The target is the UPF0102 protein BURKHO8Y_240212 from Burkholderiales.

Target sequence: MSKSLGDAFEAHALHYLERQRMRLVARNVRCRGGEIDLVMMDERGALVFVEVRARKGRGFADAATSIGVTKRERLVRAAQHYLATWRGALPACRFDVIAFDAGRIRWLPDAFRADES

Starting binder sequence: GDDDDDDEIRRILERIYRRLKELLRSDDRESRERIRREIKEDFEELERRVREEGIDSDLDLRVLVRMFRKYVNGNGFSRSRIRFILTVMAVRLR

Modelled complex:
């Protein structure tokens, strides 16, 4: 995806999440081995690390399931590094995905849960 | 050597991971308090080992230890916080 097209999708995702009463904390955070598209704060004070994806075709459910292990690992690593600089008590944190597919936006909250045993 | 220390750090991390999963499933107050104490003890050993290796060794590990300290020093073992740190640790332990 070209840089300018990716920037447009990120801007759209940001506006969408702001309409969901979230606020922007940081954007395009880079760290060793990873990056975070958007860092948002939700109404309850949770810190939300957002991956923005655009896909060809149809299948909104596939956006979260099609994220490769390496891409997930890079996002989680970047969030870890970001949190190392966080001042004060650590808020609740989660990973969300915003997927653009066939002109439709889909918000997948808490897309990376590791609560299986 | 350094390889021996890396092996022990990994074993400590694996133990913390298991104990966090156990804590997530525990409903009993006495069991939860015991598991929290065990996690704290493991974290203190982890922190000591990372400090002794210094900043030059592993940036990702130093970051993880800093994150853990925020949880250990507070009442930060809510279910959502446990789930998040399990997600982070799963990546590290692969």
């Amino acid at each position: 995806m070209s840089k300018s097209l990716g920037d447009a999708f990120e801007a759209h995702a940001l506006h969408y999440l702001e309409r969901q009463r979230m606020r922007l904390v940081a954007r395009n955070v880079r760290c060793r081995g990873g990056e975070i598209d958007l860092v948002m704060m939700d109404e309850r004070g949770a810190l939300v690390f957002v991956e923005v994806r655009a896909r060809k075709g149809r299948g909104f459910a596939d956006a979260a399931t099609s994220i490769g292990v390496t891409k997930r690992e890079r996002l989680v690593r970047a969030a870890q590094h970001y949190l190392a600089t966080w001042r004060g008590a650590l808020p609740a944190c989660r990973f969300d995905v915003i997927a653009f597919d066939a002109g439709r936006i889909r918000w997948l909250p808490d897309a990376f849960r590791a609560d299986e045993s | 050597g350094d390889d021996d220390d890396d092996d022990e750090i990994r074993r400590i991390l694996e133990r913390i991971y298991r104990r966090l999963k156990e804590l997530l499933r525990s409903d009993d107050r006495e069991s939860r308090e015991r598991i929290r104490r065990e996690i704290k003890e493991d974290f203190e050993e982890l922190e000591r080992r990372v400090r002794e290796e210094g900043i030059d060794s592993d940036l990702d590990l130093r970051v993880l230890v800093r994150m853990f300290r925020k949880y250990v020093n507070g009442n930060g073992f809510s279910r959502s916080r446990i789930r998040f740190i399990l997600t982070v640790m799963a990546v590290r332990l692969r």

Every structure and binding outcome here is computed, and none has been measured.

## Variant 1: T87S

Thr87, in the binder's fourth helix, rests against the target's Phe95 and Phe112 and hydrogen bonds to the backbone of Phe112 and Ala114. T87S is predicted to loosen the binder's hold. Serine keeps the Phe95 contact and the Phe112 hydrogen bond, but loses the packing against Phe112 and the bond to Ala114. It is probably too small for this aromatic patch.

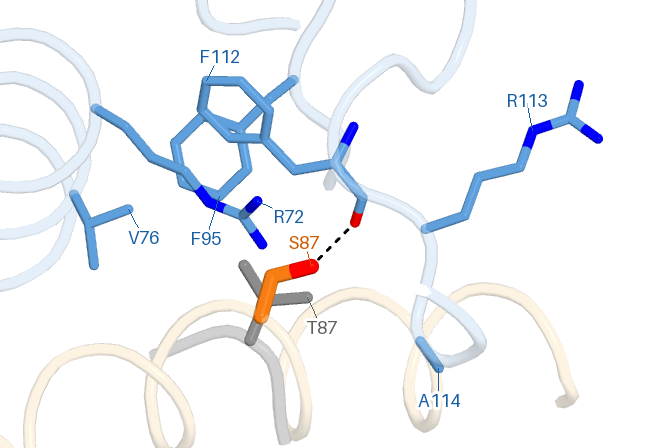
T87S near target Phe95, Phe112 and Ala114, with the old side chain gray, the new one orange and target residues blue. In every panel, a dashed line is a polar contact in that particular model; the description keeps to bonds found in a majority of the models.

## Variant 2: D60F/F84P

Binder Asp60, in helix 3, forms a salt bridge with target Arg77 and a hydrogen bond with His81. Binder Phe84, in helix 4, nestles among target Phe49, Leu83, Cys93 and Phe95. With D60F/F84P, the complex is expected to be far less stable, and no reliable binding arrangement emerges. Proline would remove a large hydrophobic anchor and distort the helix, though D60F may share the blame.

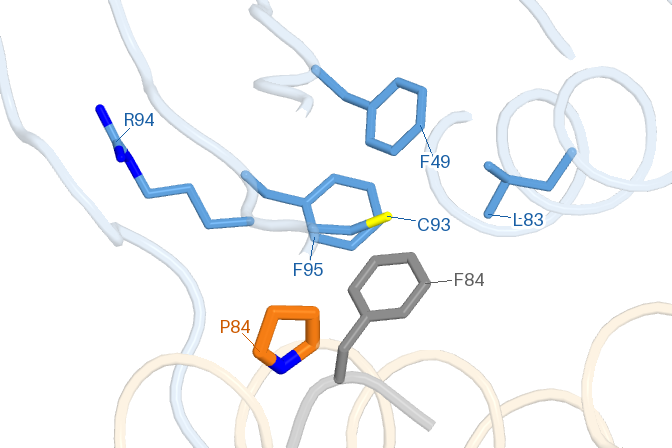
F84P with target Phe49, Leu83, Cys93 and Phe95.

## Variant 3: K70F/V91H

Binder Lys70, in helix 3, touches target Leu90 and hydrogen bonds to the Trp86 backbone, while Val91, in helix 4, meets target Glu73 and Val76. Predicted affinity falls with K70F/V91H. Both new rings keep the packing partners, but phenylalanine cannot donate the hydrogen bond. That loss, or a polar histidine beside Val76, could account for the drop.

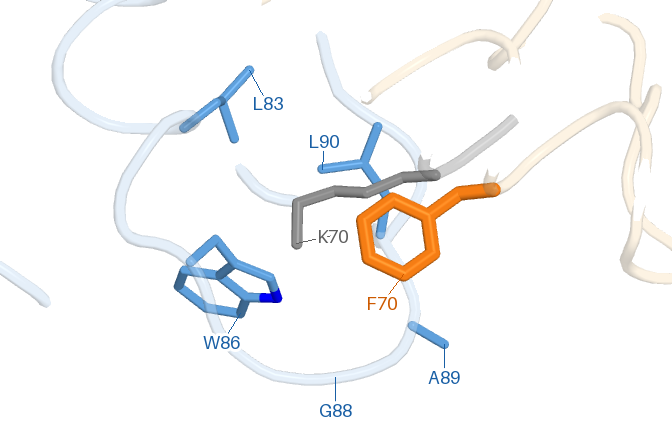
K70F beside target Trp86 and Leu90.

## Variant 4: R81W/V91K

Binder Arg81, in helix 4, hydrogen bonds to the backbone of target Leu90, and Val91 sits against Glu73 and Val76. The R81W/V91K variant is modelled to bind less tightly than the template. Trp81 trades the hydrogen bond for contact with target Ala92 and Cys93. Lys91 brings a positive charge close to target Arg77, whose salt bridge with binder Asp60 disappears. Repulsion is plausible, but the two substitutions cannot be separated.

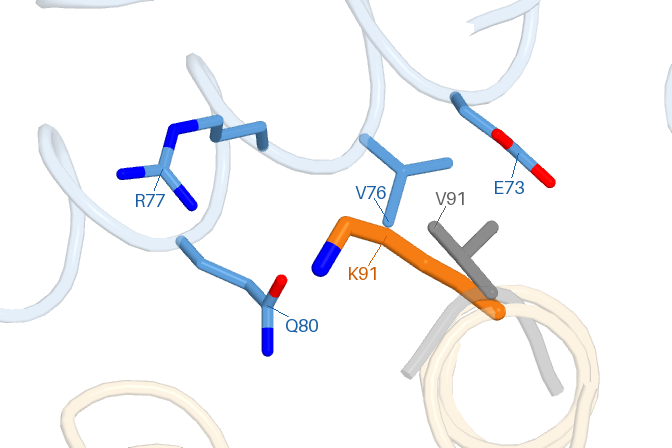
V91K near target Glu73, Val76 and Arg77.

## Variant 5: T87N

The template's Thr87 lies against target Phe95 and Phe112 and bonds to the backbone of Phe112 and Ala114. With T87N, predicted binding gets better, and this becomes the template.

Asparagine gives up the Ala114 bond, as serine did, but stays against both rings and keeps the Phe112 bond. Elsewhere, binder Arg66 gains contact with target Leu90 and hydrogen bonds to the Leu83 and Gly88 backbone, while the Asp60 salt bridge is lost. The benefit may come from a neutral side chain of suitable size together with a resettling of helix 3.

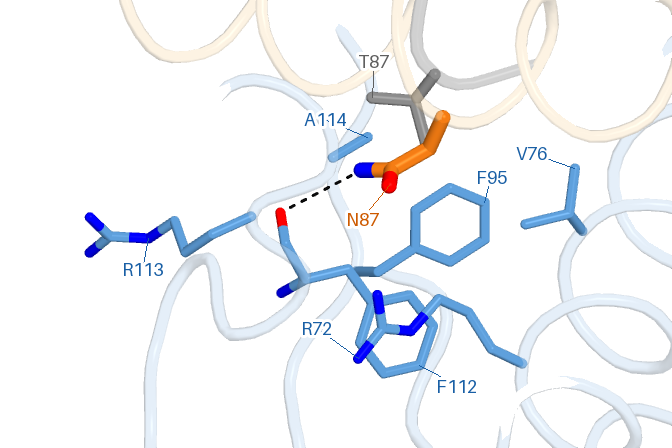
T87N among target Phe95, Phe112 and Ala114.

## Variant 6: M67Y

In this template, binder Met67 in helix 3 leans on target Leu90. M67Y leaves an about equally good binder in the prediction, so it is not adopted. Tyrosine keeps Leu90 and reaches Cys93, hydrogen bonding to its backbone. Binder Lys70 loses touch with target Pro91, and binder Phe84 with target Arg94, which may cancel the gain.

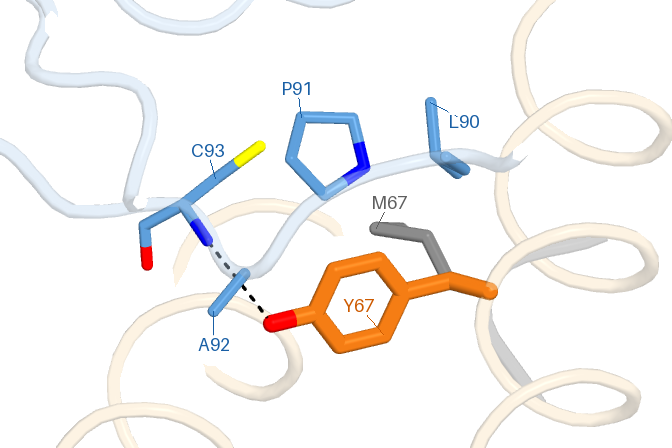
M67Y alongside target Leu90 and Cys93.

## Variant 7: D60R/R94A

Binder Asp60 now touches target Gln80, and the binder's terminal Arg94 forms a salt bridge with target Glu73. D60R/R94A leaves the predicted hold about as it was, and the template stays. Arg60 lies along target Arg77 and Gln80, with a backbone hydrogen bond to Gln80, despite sharing the charge of Arg77. Ala94 makes no lasting contact. Either the terminal salt bridge matters little or Arg60 compensates.

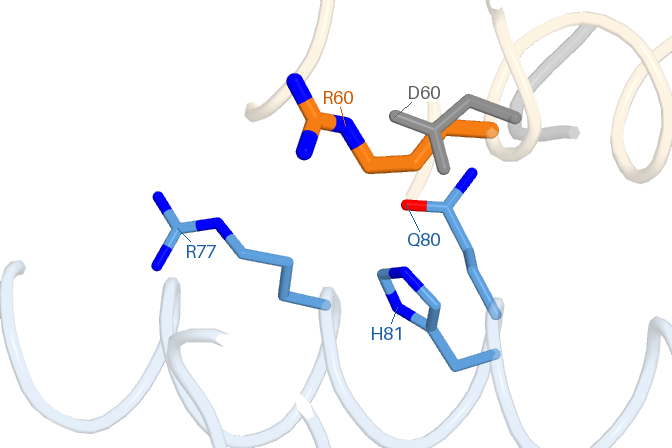
D60R near target Arg77 and Gln80.

## Variant 8: N87D

Binder Asn87 contacts target Phe95 and Phe112 and bonds to the Phe112 backbone. If it becomes aspartate, the complex is predicted to be far less stable. Asp87 still touches both rings and even forms a salt bridge with target Arg72, but its backbone partner switches to Ala114. Since the two side chains are nearly the same size, the likely costs are a charge partly buried against aromatic rings and the loss of the amide's hydrogen-bond donor.

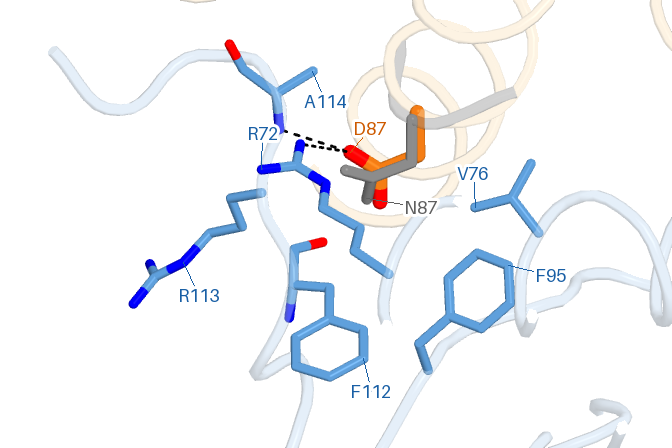
N87D with target Arg72, Phe95, Phe112 and Ala114.

## Variant 9: R94W

Binder Arg94, just beyond helix 4, pairs with target Glu73. Computed affinity is diminished by R94W. The tryptophan finds no stable partner, although binder Asp60 regains its salt bridge and binder Tyr17 and Asn87 bond to the target's Ala114 backbone. The Glu73 pairing also vanished in variant 7 without a net penalty, so its loss may not be the whole explanation; an exposed bulky ring may add a cost.

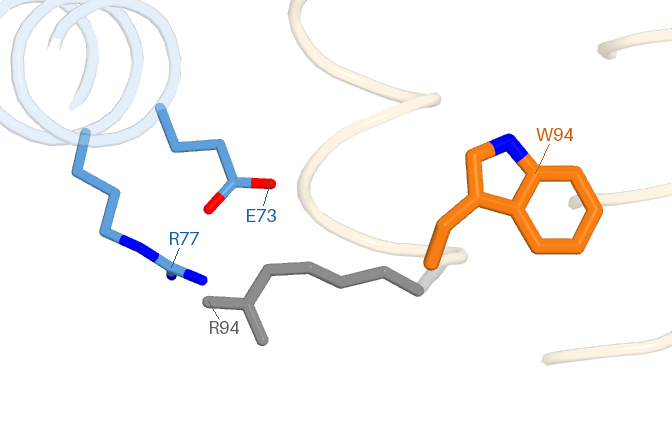
R94W near target Glu73 and Arg77.

## Variant 10: L86H/V91Y

In the binder's helix 4, Leu86 touches target Asp115 and Val91 touches Glu73 and Val76. The L86H/V91Y variant is predicted to bind far less tightly than the template. His86 shifts to target Ala114, and Tyr91 keeps its neighbours while hydrogen bonding to Arg77. Helix 3 adjusts too, with binder Val63 leaving target Ala84 and Arg66 losing its Leu83 bond. Tyrosine may be too bulky to let the helices seat properly, though L86H could also be responsible.

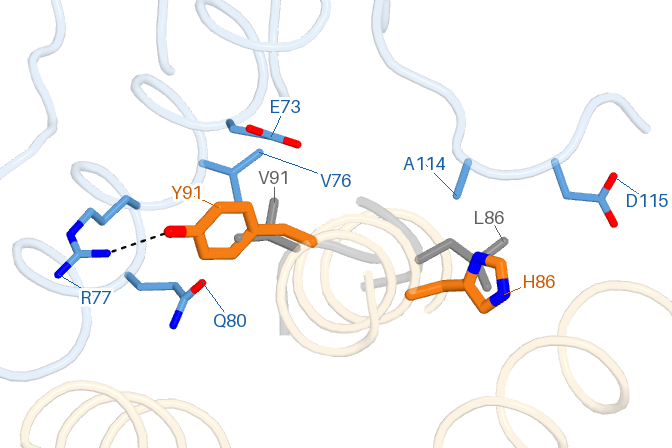
L86H/V91Y with target Glu73, Val76, Arg77, Ala114 and Asp115.

## Variant 11: K21L

Lys21, in the binder's first helix, only grazes target Asp115. With K21L, modelled binding stays about where it was, and the template is unchanged. Leucine settles against Asp115 while binder Leu86 lets go of it, which looks like an even exchange at the rim of the interface.

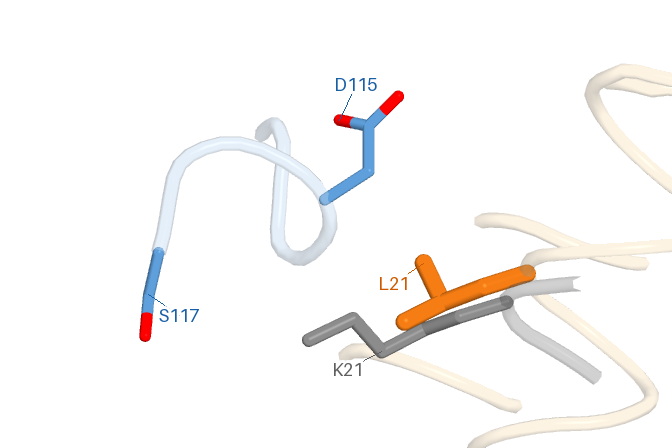
K21L near target Asp115 and Ser117.

## Variant 12: R66K

Binder Arg66, in helix 3, touches target Leu90 and hydrogen bonds to the backbone of Leu83, Trp86 and Gly88. R66K is expected to leave a binder of similar strength and is not carried forward. Lysine retains only the Trp86 bond and the Leu90 contact. A long, positive side chain reaching this loop seems sufficient without arginine's fuller network.

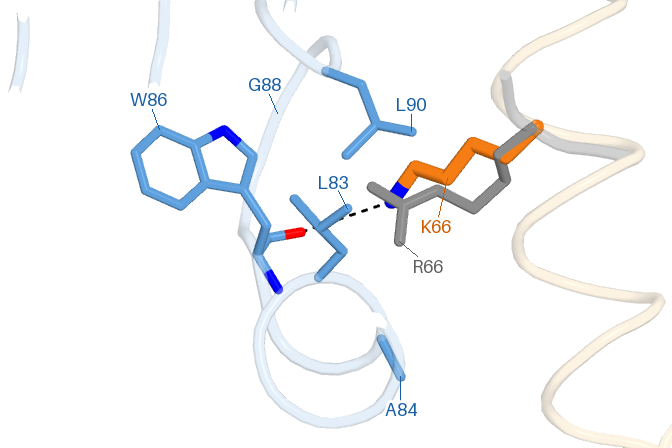
R66K beside target Leu83, Trp86, Gly88 and Leu90.

## Variant 13: R25F/F84K

Binder Arg25 in helix 1 has no regular target partner, whereas Phe84 is surrounded by the target's Phe49, Leu83, Cys93, Arg94 and Phe95. R25F/F84K leaves the predicted hold far looser, and the binder can no longer be placed with confidence. Lysine would put a charge into a largely hydrophobic pocket. As with proline earlier, removal of Phe84 is the likeliest cause, although it is never tested alone.

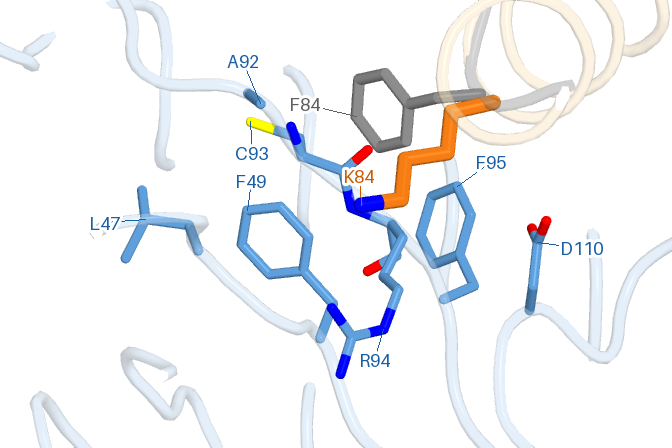
F84K, laid onto the earlier design's pose, among target Phe49, Cys93, Arg94 and Phe95.

## Variant 14: M67Y/V88M

Binder Met67 contacts target Leu90, and Val88, in helix 4, sits against target Val76 and Gln80. With M67Y/V88M, the complex is predicted to be far more stable, and this becomes the template.

Tyr67 spreads over target Leu90, Ala92 and Cys93 and bonds to the Cys93 backbone. Met88 keeps only Gln80, which binder Leu59 now also reaches, and binder Tyr71 gains a hydrogen bond to the target's Ala92 backbone. M67Y alone made little difference on the same template, so the gain requires V88M, either by itself or in partnership with the tyrosine. Methionine's own contacts do not explain it; perhaps its flexible chain lets the two helices seat better.

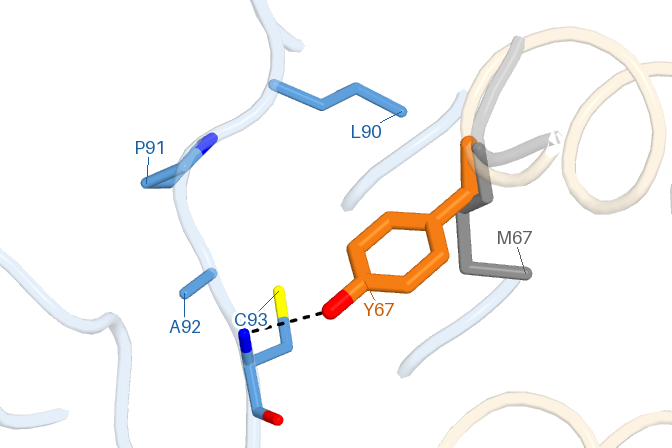
M67Y against target Leu90, Ala92 and Cys93.

## Variant 15: K21R

Binder Lys21 makes no persistent target contact in this template. Predicted affinity is essentially retained with K21R, and the template stands. Arg21 hydrogen bonds to the backbone of target Asp115, and binder Arg83 gains a salt bridge to the same residue. Such polar contacts at the edge probably offer little over contact with water.

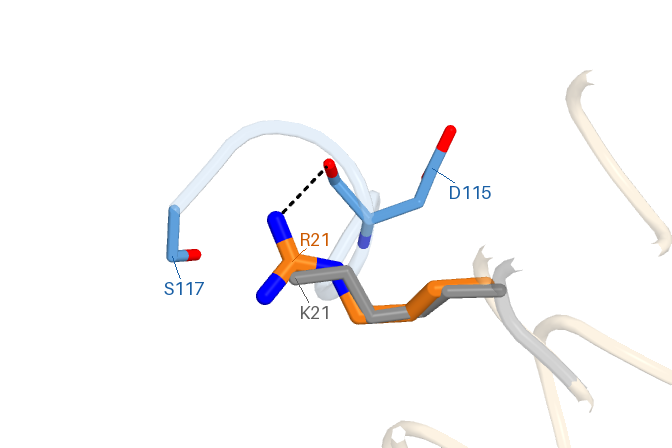
K21R near target Asp115 and Ser117.

## Variant 16: R49A/K70T

Binder Arg49, in helix 2, does not engage the target, while Lys70 touches target Leu90 and bonds to its backbone. The R49A/K70T variant is computed to bind about as tightly as the template and is not adopted. Ala49 stays clear of the target, and Thr70 just brushes Leu90. Binder Tyr71 picks up hydrogen bonds to the Leu90 and Pro91 backbone, possibly standing in for the lysine.

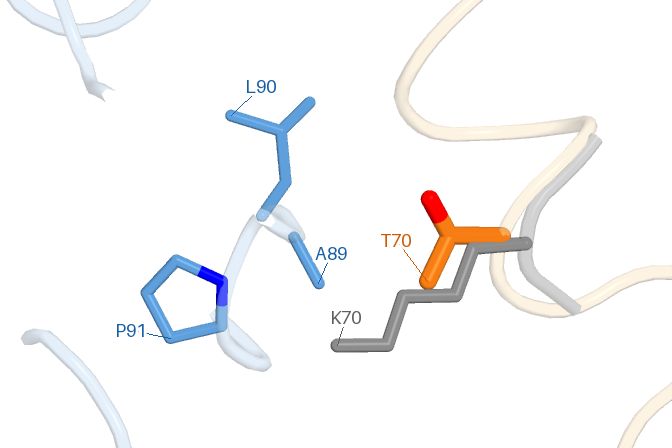
K70T beside target Ala89, Leu90 and Pro91.

## Variant 17: L59P/S80Y

Binder Leu59, in helix 3, covers target Gln80, His81 and Ala84, and Ser80, in helix 4, skims target Cys93, Arg94 and Asp110. With L59P/S80Y, predicted binding gets worse. Pro59 comes away from the target, and Tyr80 lies against target Arg94. Binder Arg66 loses its bonds to the Trp86 and Gly88 backbone, and the Tyr67 bond moves from Cys93 to Pro91. Proline may unsettle helix 3, but crowding by Tyr80 cannot be excluded.

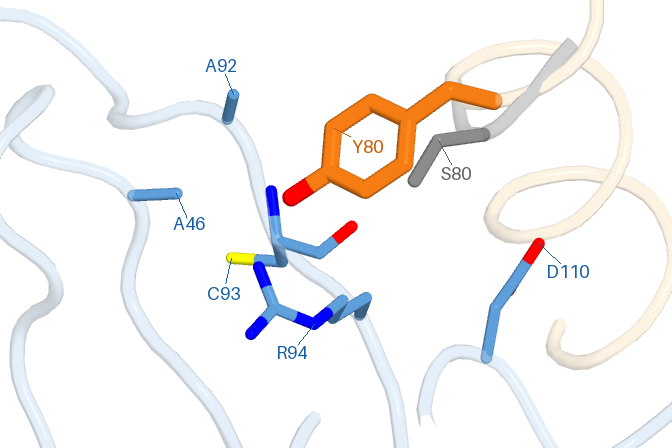
S80Y near target Cys93, Arg94 and Asp110.

## What the target wants from a binder

The best design overall is variant 14, which carries M67Y/T87N/V88M. It has a confidently modelled interface and is predicted to bind far better than the starting design.

Final binder sequence: GDDDDDDEIRRILERIYRRLKELLRSDDRESRERIRREIKEDFEELERRVREEGIDSDLDLRVLVRYFRKYVNGNGFSRSRIRFILNMMAVRLR

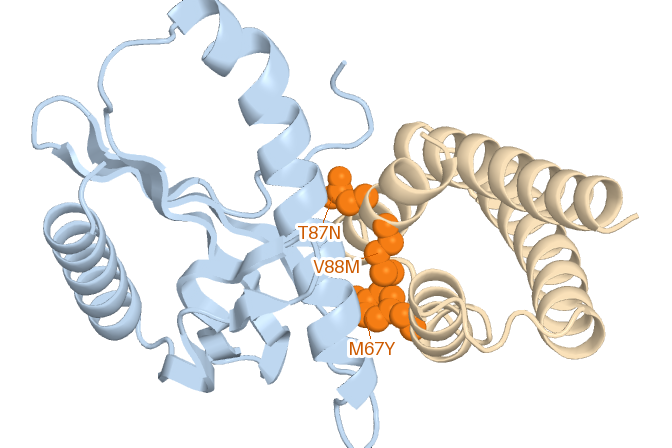
The whole final complex, with the target pale blue, the binder pale orange and the side chains that differ from the start as orange spheres.

The predictions favor an interface carried by binder helices 3 and 4. At its centre, they favor the large hydrophobic Phe84 in the pocket formed by target Phe49, Leu83, Cys93 and Phe95. Position 87 does best with a neutral amide that can touch target Phe112 and bond to its backbone. Met88 beside target Gln80 is favored together with Tyr67 along the Leu90 to Cys93 stretch.

Aliphatic binder residues, Leu59, Val63 and Val91, cover the target helix from Glu73 to Ala84. The exposed backbone of the following loop suits hydrogen-bond donors, with arginine or lysine at binder position 66 and tyrosine at 71. Position 21 tolerates varied side chains, and its extra contacts bring no clear predicted gain.

The predictions disfavor serine and especially aspartate at binder position 87, and tryptophan at 94. On the less direct evidence of paired substitutions, they also disfavor replacing Phe84, putting proline in the interface helices, and placing bulky or positive side chains at 91, close to target Arg77.